# A nanobody against a Citrus prolamin-like protein

The surface that this nanobody covers on its target, a prolamin-like domain-containing protein from Citrus, is mostly helical. Aromatic and aliphatic side chains form a nonpolar patch that extends onto a loop, with acidic residues and lysines nearby.

Target sequence: MLNPMNSHFRRRQLTSIFYKKCTKKMTSDCSENIFVYMFDDVEVNRTCCLELVQMGEACHFALVENVFSSPVYKANANSGLLRSRNLWNQCAILADEYD

Starting nanobody: QVQLVESGGGLVQTGGSLRLSCAASGRTLSTFSVGWFRQAPGKEREFVSSITAGSSTTFYANSVKGRFTISRDNAKNTVYLQMNSLKAEDTAVYYCAAANPFIIYFTDAEDVDYWGQGTQVTVSS

The predicted pose of the binder on its target:
């Protein structure tokens, strides 16, 4: 069986390029707002909701999954993943209303 | 927007210590991945150390492991780099860098959203 650590390092390089592309689709202010929302009771403002939807669901959940699968944040995965799904649903409804 | 201000650089003898500081103007650093890069003359900017958003997990380049310590003081909105056992090869301009918190393994200059202006560290024999 291959060592997961070796596989992790090589996949990290390839997936890092994808994650970087995703993060470039949002402003720094909105990335911060959305990141904090996953851990705490803060509001995500309308501008950042629209940026999130513009970035797209695939990027959003890829970034979120990467965060909560890491040893750094995995202890918060249950609540963080739930909050992230709820945020996406709220922002998608808001964005549809303004289109 | 984030503006990063470094301080603490200077001239020090081999074996000495320096402590670099990085503060953000008007913004909290606790919600960024923050790190240090350095650039010696004629070389590319290279990763030194980083600390994650929120959790304060740390990463180090092999060349500085055991000698340098990155830390975060949220009360002062400041990230530090304690540099001990300095060597001539540590001579460089040191840059504070901040990155999107979704980038956990913050080791590449391409990951950086905001750079400081840099502070010179010179290690003389």
């Amino acid at each position: 069986m291959l060592n997961p650590m070796n596989s992790h390092f090589r996949r990290r390089q390839l997936t890092s390029i994808f994650y970087k592309k995703c993060t470039k689709k949002m402003t720094s202010d909105c990335s911060e707002n959305i990141f904090v929302y996953m851990f705490d009771d803060v509001e995500v403002n309308r501008t950042c909701c629209l940026e999130l939807v513009q970035m797209g669901e695939a990027c959003h959940f890829a970034l979120v999954e990467n965060v909560f699968s890491s040893p750094v944040y995995k202890a918060n995965a249950n609540s963080g993943l739930l909050r992230s799904r709820n945020l996406w649903n709220q922002c998608a409804i808001l964005a549809d209303e303004y289109d | 927007q984030v503006q990063l201000v470094e301080s603490g650089g200077g001239l020090v003898q081999t074996g000495g210590s320096l402590r670099l500081s990085c503060a953000a103007s008007g913004r909290t650093l606790s919600t960024f991945s923050v790190g240090w890069f350095r650039q010696a003359p004629g070389k590319e900017r290279e990763f030194v150390s980083s600390i994650t958003a929120g959790s304060s997990t740390t990463f180090y380049a092999n060349s500085v492991k055991g000698r340098f310590t990155i830390s975060r003081d949220n009360a002062k909105n400041t990230v530090y780099l304690q540099m001990n056992s300095l060597k001539a090869e540590d001579t460089a301009v040191y840059y504070c860098a901040a990155a999107n918190p979704f980038i956990i393994y913050f080791t590449d200059a391409e990951d950086v959203d905001y750079w400081g202006q840099g502070t010179q560290v010179t290690v003389s024999s």

None of these binders has been made or assayed, and all structures and binding outcomes are computed. Residues are numbered sequentially along each chain.

At the start, the binder's CDR3 places F102 against target S31, F35, M38, L63 and V67. CDR1 meets target D29 and E32, while CDR2 lies along the target loop carrying V72 and Y73. Each mutant is built from, and compared with, the best design so far, called the working design.

## The nonpolar patch and adjoining loop

In the P101→M/F102→Y mutant, predicted binding is far weaker than in the starting design. M101 keeps the proline's contact with target F35 and adds E32, while Y102 retains the phenylalanine's partners and also reaches target T23 and N66. Elsewhere, binder R27 loses its salt bridge to target E32, and CDR2 loses some packing. The added bulk may shift the neighbouring loops, though neither mutation can be blamed alone.

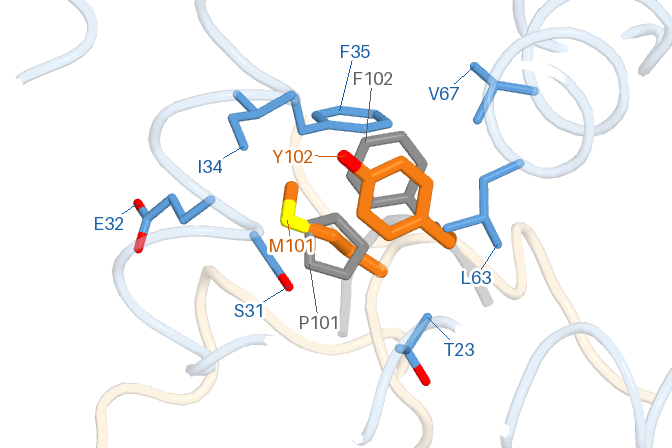
P101→M/F102→Y near target E32, F35 and V67, with old side chains in gray, new ones in orange and target residues in blue. These views use one predicted model apiece and draw its polar contacts as dashes; some don't hold up in repeat predictions, and the text doesn't count them.

For T57→M, the predicted affinity is essentially unaltered. This CDR2 threonine rests on target V72, and methionine extends the contact to P71, while binder A53 leaves target F35. The longer reach brings no evident net benefit, so threonine stays.

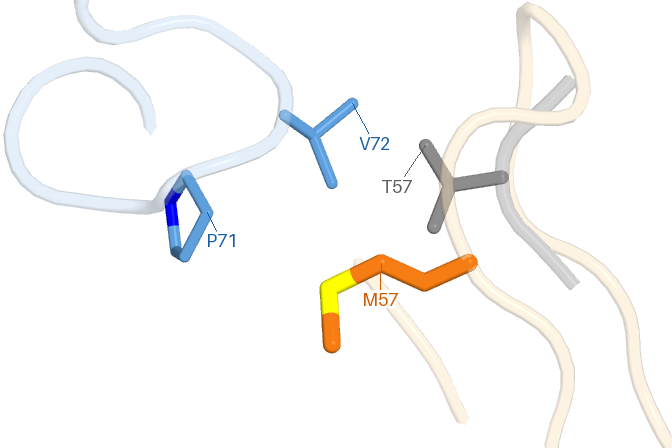
T57→M beside target P71 and V72.

The binder bearing N100→L is expected to engage the target less tightly than the working design does. In CDR3, the asparagine lies against target T23 and hydrogen-bonds to S31. Leucine gives up both for contact with target S28, and binder T52 and I104 come away from target V72. A bulkier, nonpolar residue may fit poorly among these small polar side chains.

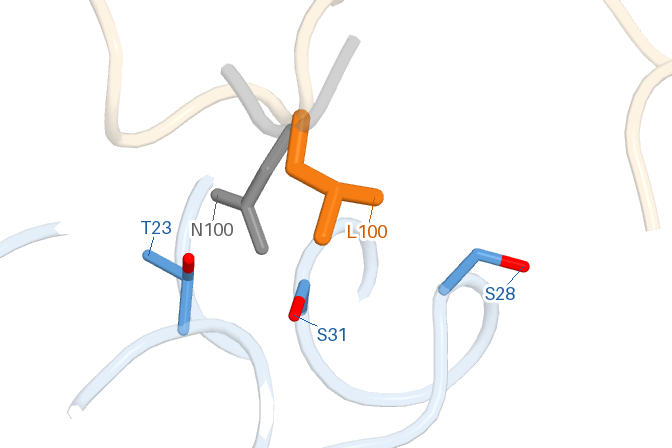
N100→L among target T23, S28 and S31.

Relative to the working design, P101→W is predicted to bind far worse. Proline sits against target F35, but the tryptophan mutant cannot be placed reliably, leaving its contacts unknown. The indole may be too large, or CDR3 may depend on proline's constrained backbone.

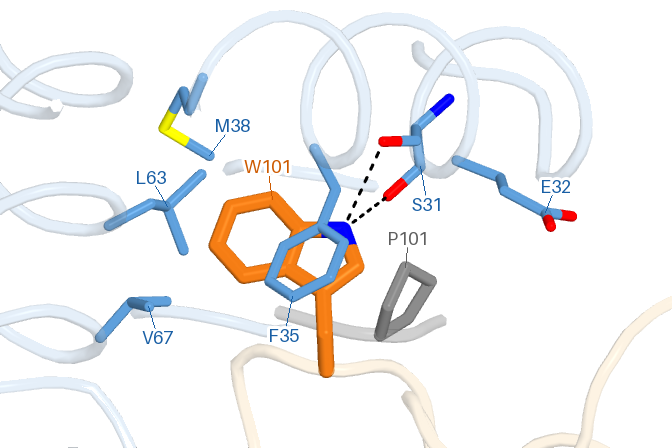
P101→W with target S31, E32, F35 and M38.

With R27→Y/I104→L, the computed outcome is a decline in binding. In CDR1, arginine's salt bridges to target D29 and E32 give way to a tyrosine that only grazes E32. In CDR3, isoleucine touches target V67, V72 and Y73, whereas leucine keeps only Y73. Lost charge pairing and poorer packing could both contribute.

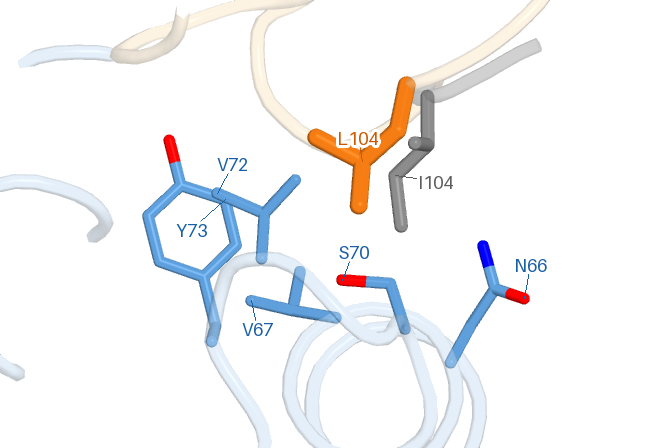
I104→L near target V67, V72 and Y73.

In the A53→V/I104→Y mutant, the modelled association is far weaker than in the working design. Binder A53 originally touches target F35 and makes a backbone hydrogen bond to Y73, a residue that binder I104 also contacts. No dependable arrangement emerges for the mutant, so crowding by the two larger side chains is only a plausible explanation.

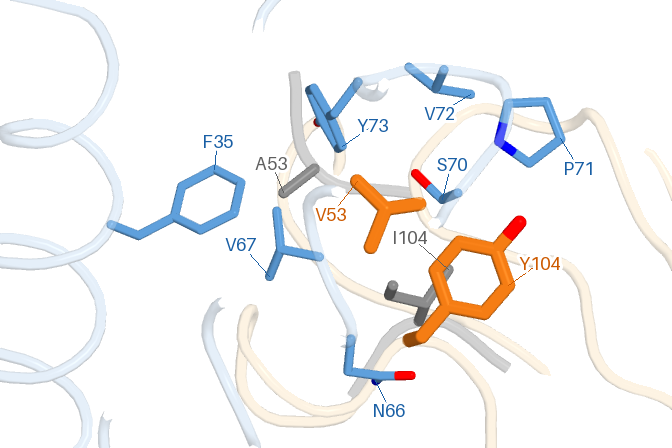
A53→V/I104→Y with target F35, V67, V72 and Y73.

For I104→V/V112→A, the predicted affinity is greatly improved. V104, one carbon smaller than isoleucine but still β-branched, preserves the contacts with target V67, V72 and Y73. Further along CDR3, A112 brushes target K24 where valine had no lasting contact, and binder F102 gains a backbone hydrogen bond to target N66. Smaller side chains may let the loop settle better, although their separate contributions are unknown. This mutant becomes the working design.

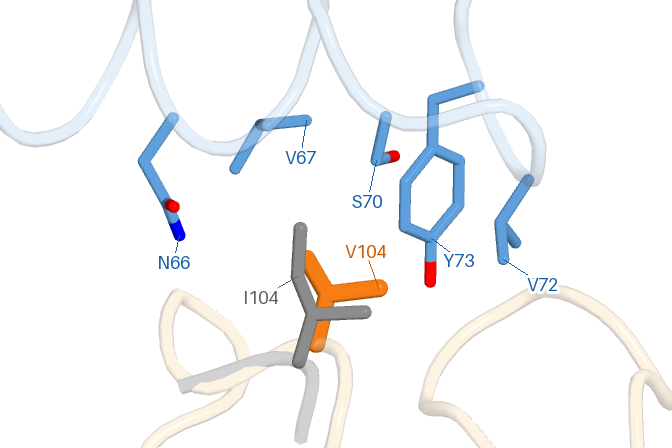
I104→V beside target N66, V67, V72 and Y73.

The binder bearing A53→T/P101→M is predicted to hold the target far less tightly than the new working design. T53 loses alanine's contact with target F35 and its backbone hydrogen bond to Y73. M101 again adds target E32 to F35, but the hydrogen bonds from binder T31 to target E32 and from binder F102 to target N66 disappear. Space around target F35 appears limited.

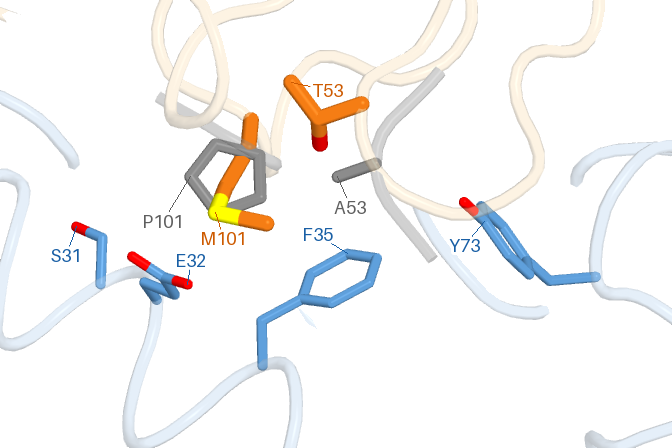
A53→T/P101→M near target E32, F35 and Y73.

## The lysine-bearing helix

Relative to the working design, E110→H/D113→Q is expected to bind about the same and is not retained. In CDR3, H110 loses glutamate's faint contact with target K24, and Q113 trades aspartate's salt bridge to that lysine for a light touch on target S28. The bridge seems dispensable, as ion pairs often are when water competes for the charges.

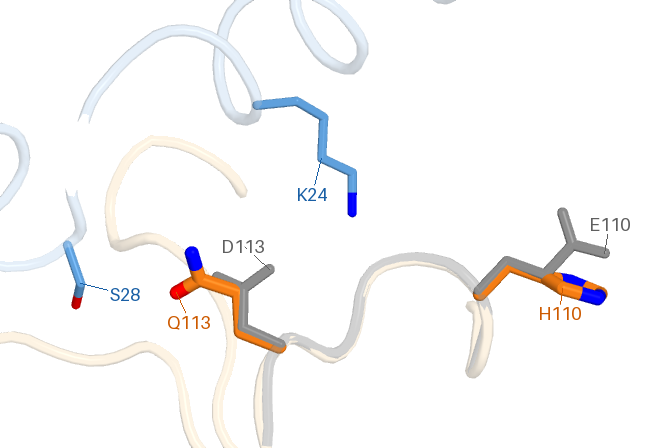
E110→H/D113→Q with target K24 and S28.

The mutation I103→M produces no appreciable change in computed binding. The CDR3 isoleucine contacts target Y19 and T23, whereas methionine lies against S16, Y19 and K20. The salt bridge to target K20 passes from binder D111 to D113, and binder F102 loses its hydrogen bond to target N66. These exchanges may cancel, and isoleucine stays.

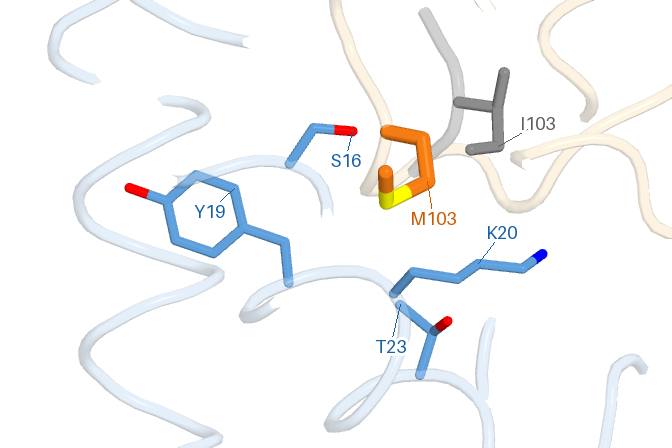
I103→M along target S16, Y19, K20 and T23.

## The CDR2 edge

In the G54→R mutant, predicted binding is stronger than in the working design. Glycine makes no persistent contact, while arginine lies against target F35 and F39 and forms a salt bridge with D40. Binder F102 also gains contact with target I34. Arginine probably suits this site because its aliphatic stem can cover aromatic rings while its charged tip reaches the carboxylate. The mutation joins the working design.

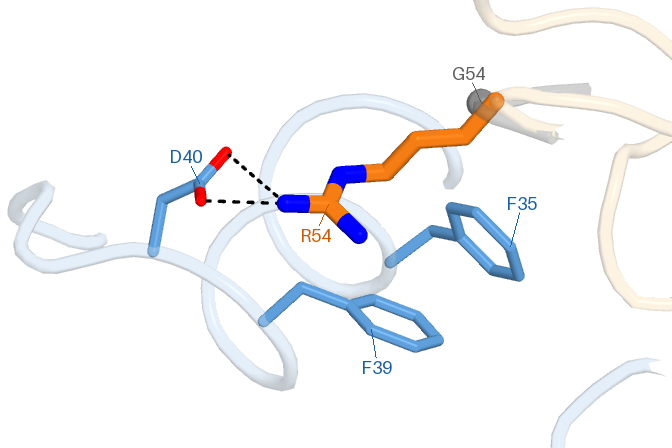
G54→R beside target F35, F39 and D40.

For the adjacent S55→G, the modelled affinity is reduced. Serine only skims target V72 and Y73, and glycine loses even that. Binder F102 comes away from target S31 and I34, although binder I103 gains target K20. Glycine's flexibility may loosen CDR2 and alter how the binder sits, and serine is kept.

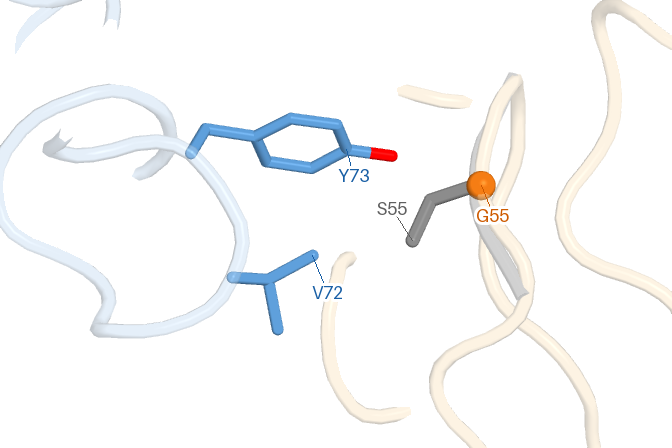
S55→G near target V72 and Y73.

## The polar rim under CDR1 and CDR3

The binder bearing T31→S is predicted to engage the target about as tightly as the working design does. Both residues touch target E32 and hydrogen-bond to it, suggesting that threonine's methyl group adds little at this CDR1 position. The mutation is not carried forward.

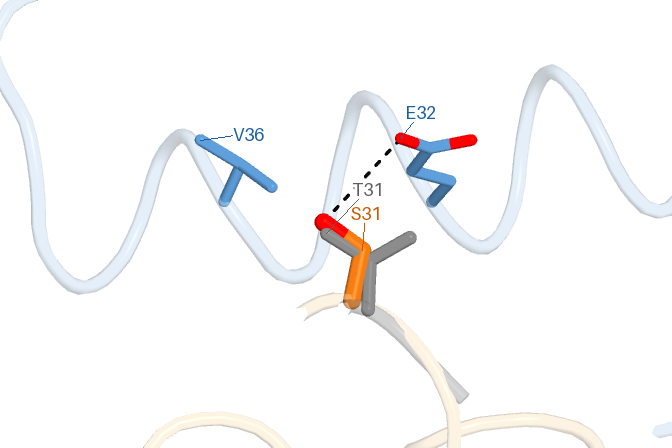
T31→S with target E32 and V36.

Relative to the working design, N100→S is expected to bind about the same, so asparagine remains. Serine keeps the contact with target T23 but loses the hydrogen bond to S31. The earlier decline with leucine therefore probably reflects its bulk, its nonpolar character or its departure from target T23 more than that missing bond.

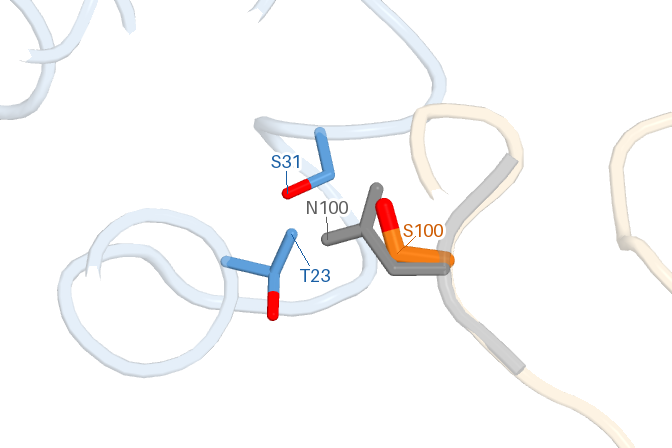
N100→S beside target T23 and S31.

With I103→Y, the computed outcome is weaker binding. Isoleucine now contacts only target T23, whereas tyrosine adds Y19 and K20 and hydrogen-bonds to T23. However, binder N100 loses target T23, binder D111 no longer lies against target K20, and binder D113 loses its salt bridge to target K24. The ring seems to gain its contacts by displacing its neighbours.

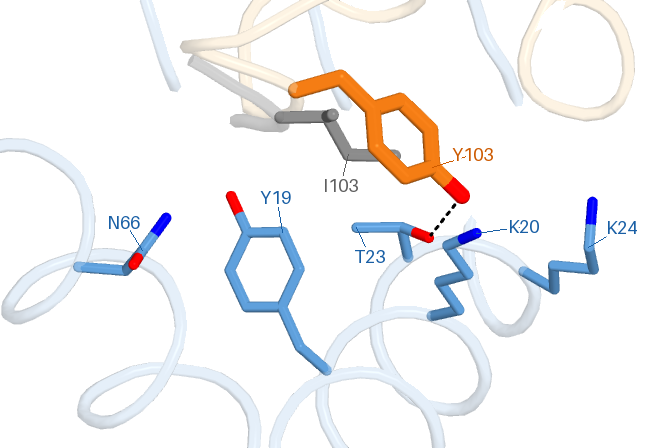
I103→Y among target Y19, K20, T23 and K24.

In the N100→S/Y105→E mutant, predicted binding is about as strong as in the working design. S100 again keeps target T23 without bonding to S31, and neither residue at CDR3 position 105 has a stable target partner. CDR1 shifts, with F32 replacing R27 against target S28 and binder T31 losing its hydrogen bond to target E32. Neither mutation is adopted.

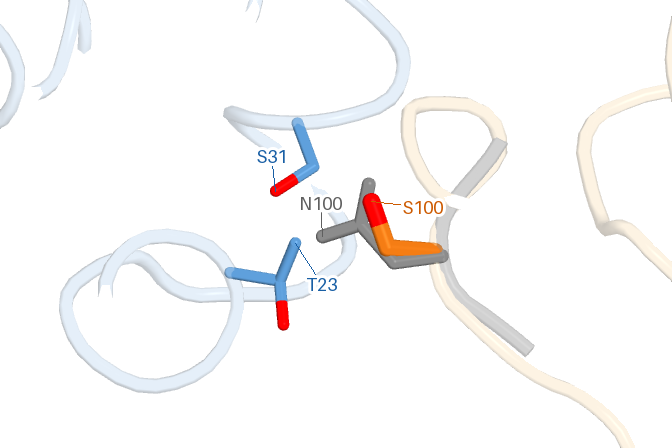
N100→S with target T23 and S31.

For T31→S/V34→M, the predicted affinity is effectively unchanged. Binder S31 reproduces threonine's interactions with target E32, and binder position 34, also in CDR1, stays clear of the target as either valine or methionine. The working design stands.

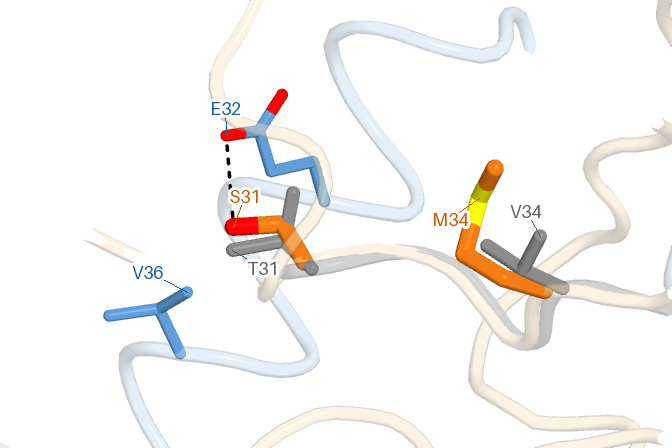
T31→S/V34→M with target E32 and V36.

## The interface as a whole

The best design carries G54→R/I104→V/V112→A. Its interface is modelled with confidence, and it is predicted to bind far better than the starting nanobody.

Final sequence: QVQLVESGGGLVQTGGSLRLSCAASGRTLSTFSVGWFRQAPGKEREFVSSITARSSTTFYANSVKGRFTISRDNAKNTVYLQMNSLKAEDTAVYYCAAANPFIVYFTDAEDADYWGQGTQVTVSS

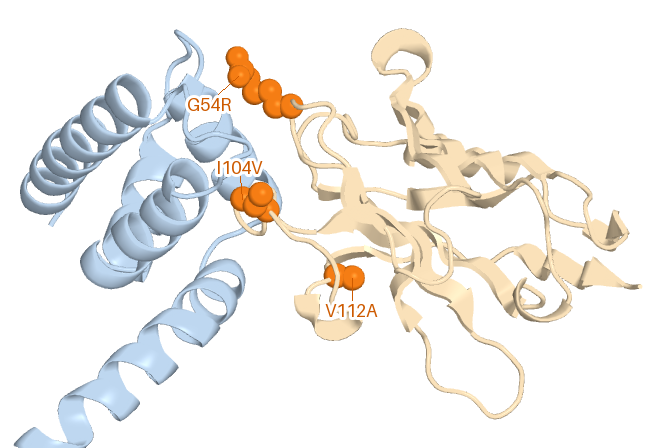
The final complex, with the target in pale blue, the binder in pale orange and the side chains changed from the start as orange spheres.

The predictions favor a binder that sets F102 on the target's nonpolar patch and surrounds it with compact residues: A53 and P101 against target F35, and V104 against target V67, V72 and Y73. The benefit of V104 is seen only together with A112. At the acidic edges they favor arginine, with binder R54 spanning target F35, F39 and D40 and, on less direct evidence, binder R27 pairing with target D29 and E32.

Small polar residues suit binder positions 31 and 100, position 103 accepts isoleucine or methionine, and positions 34, 57, 105, 110 and 113 tolerate the substitutions tried. The predictions disfavor tryptophan at 101, leucine at 100, tyrosine at 103 and glycine at 55, as well as every tested combination that enlarges 53, 101 or 104. Additional contacts appear to help only when the surrounding loops keep their fit.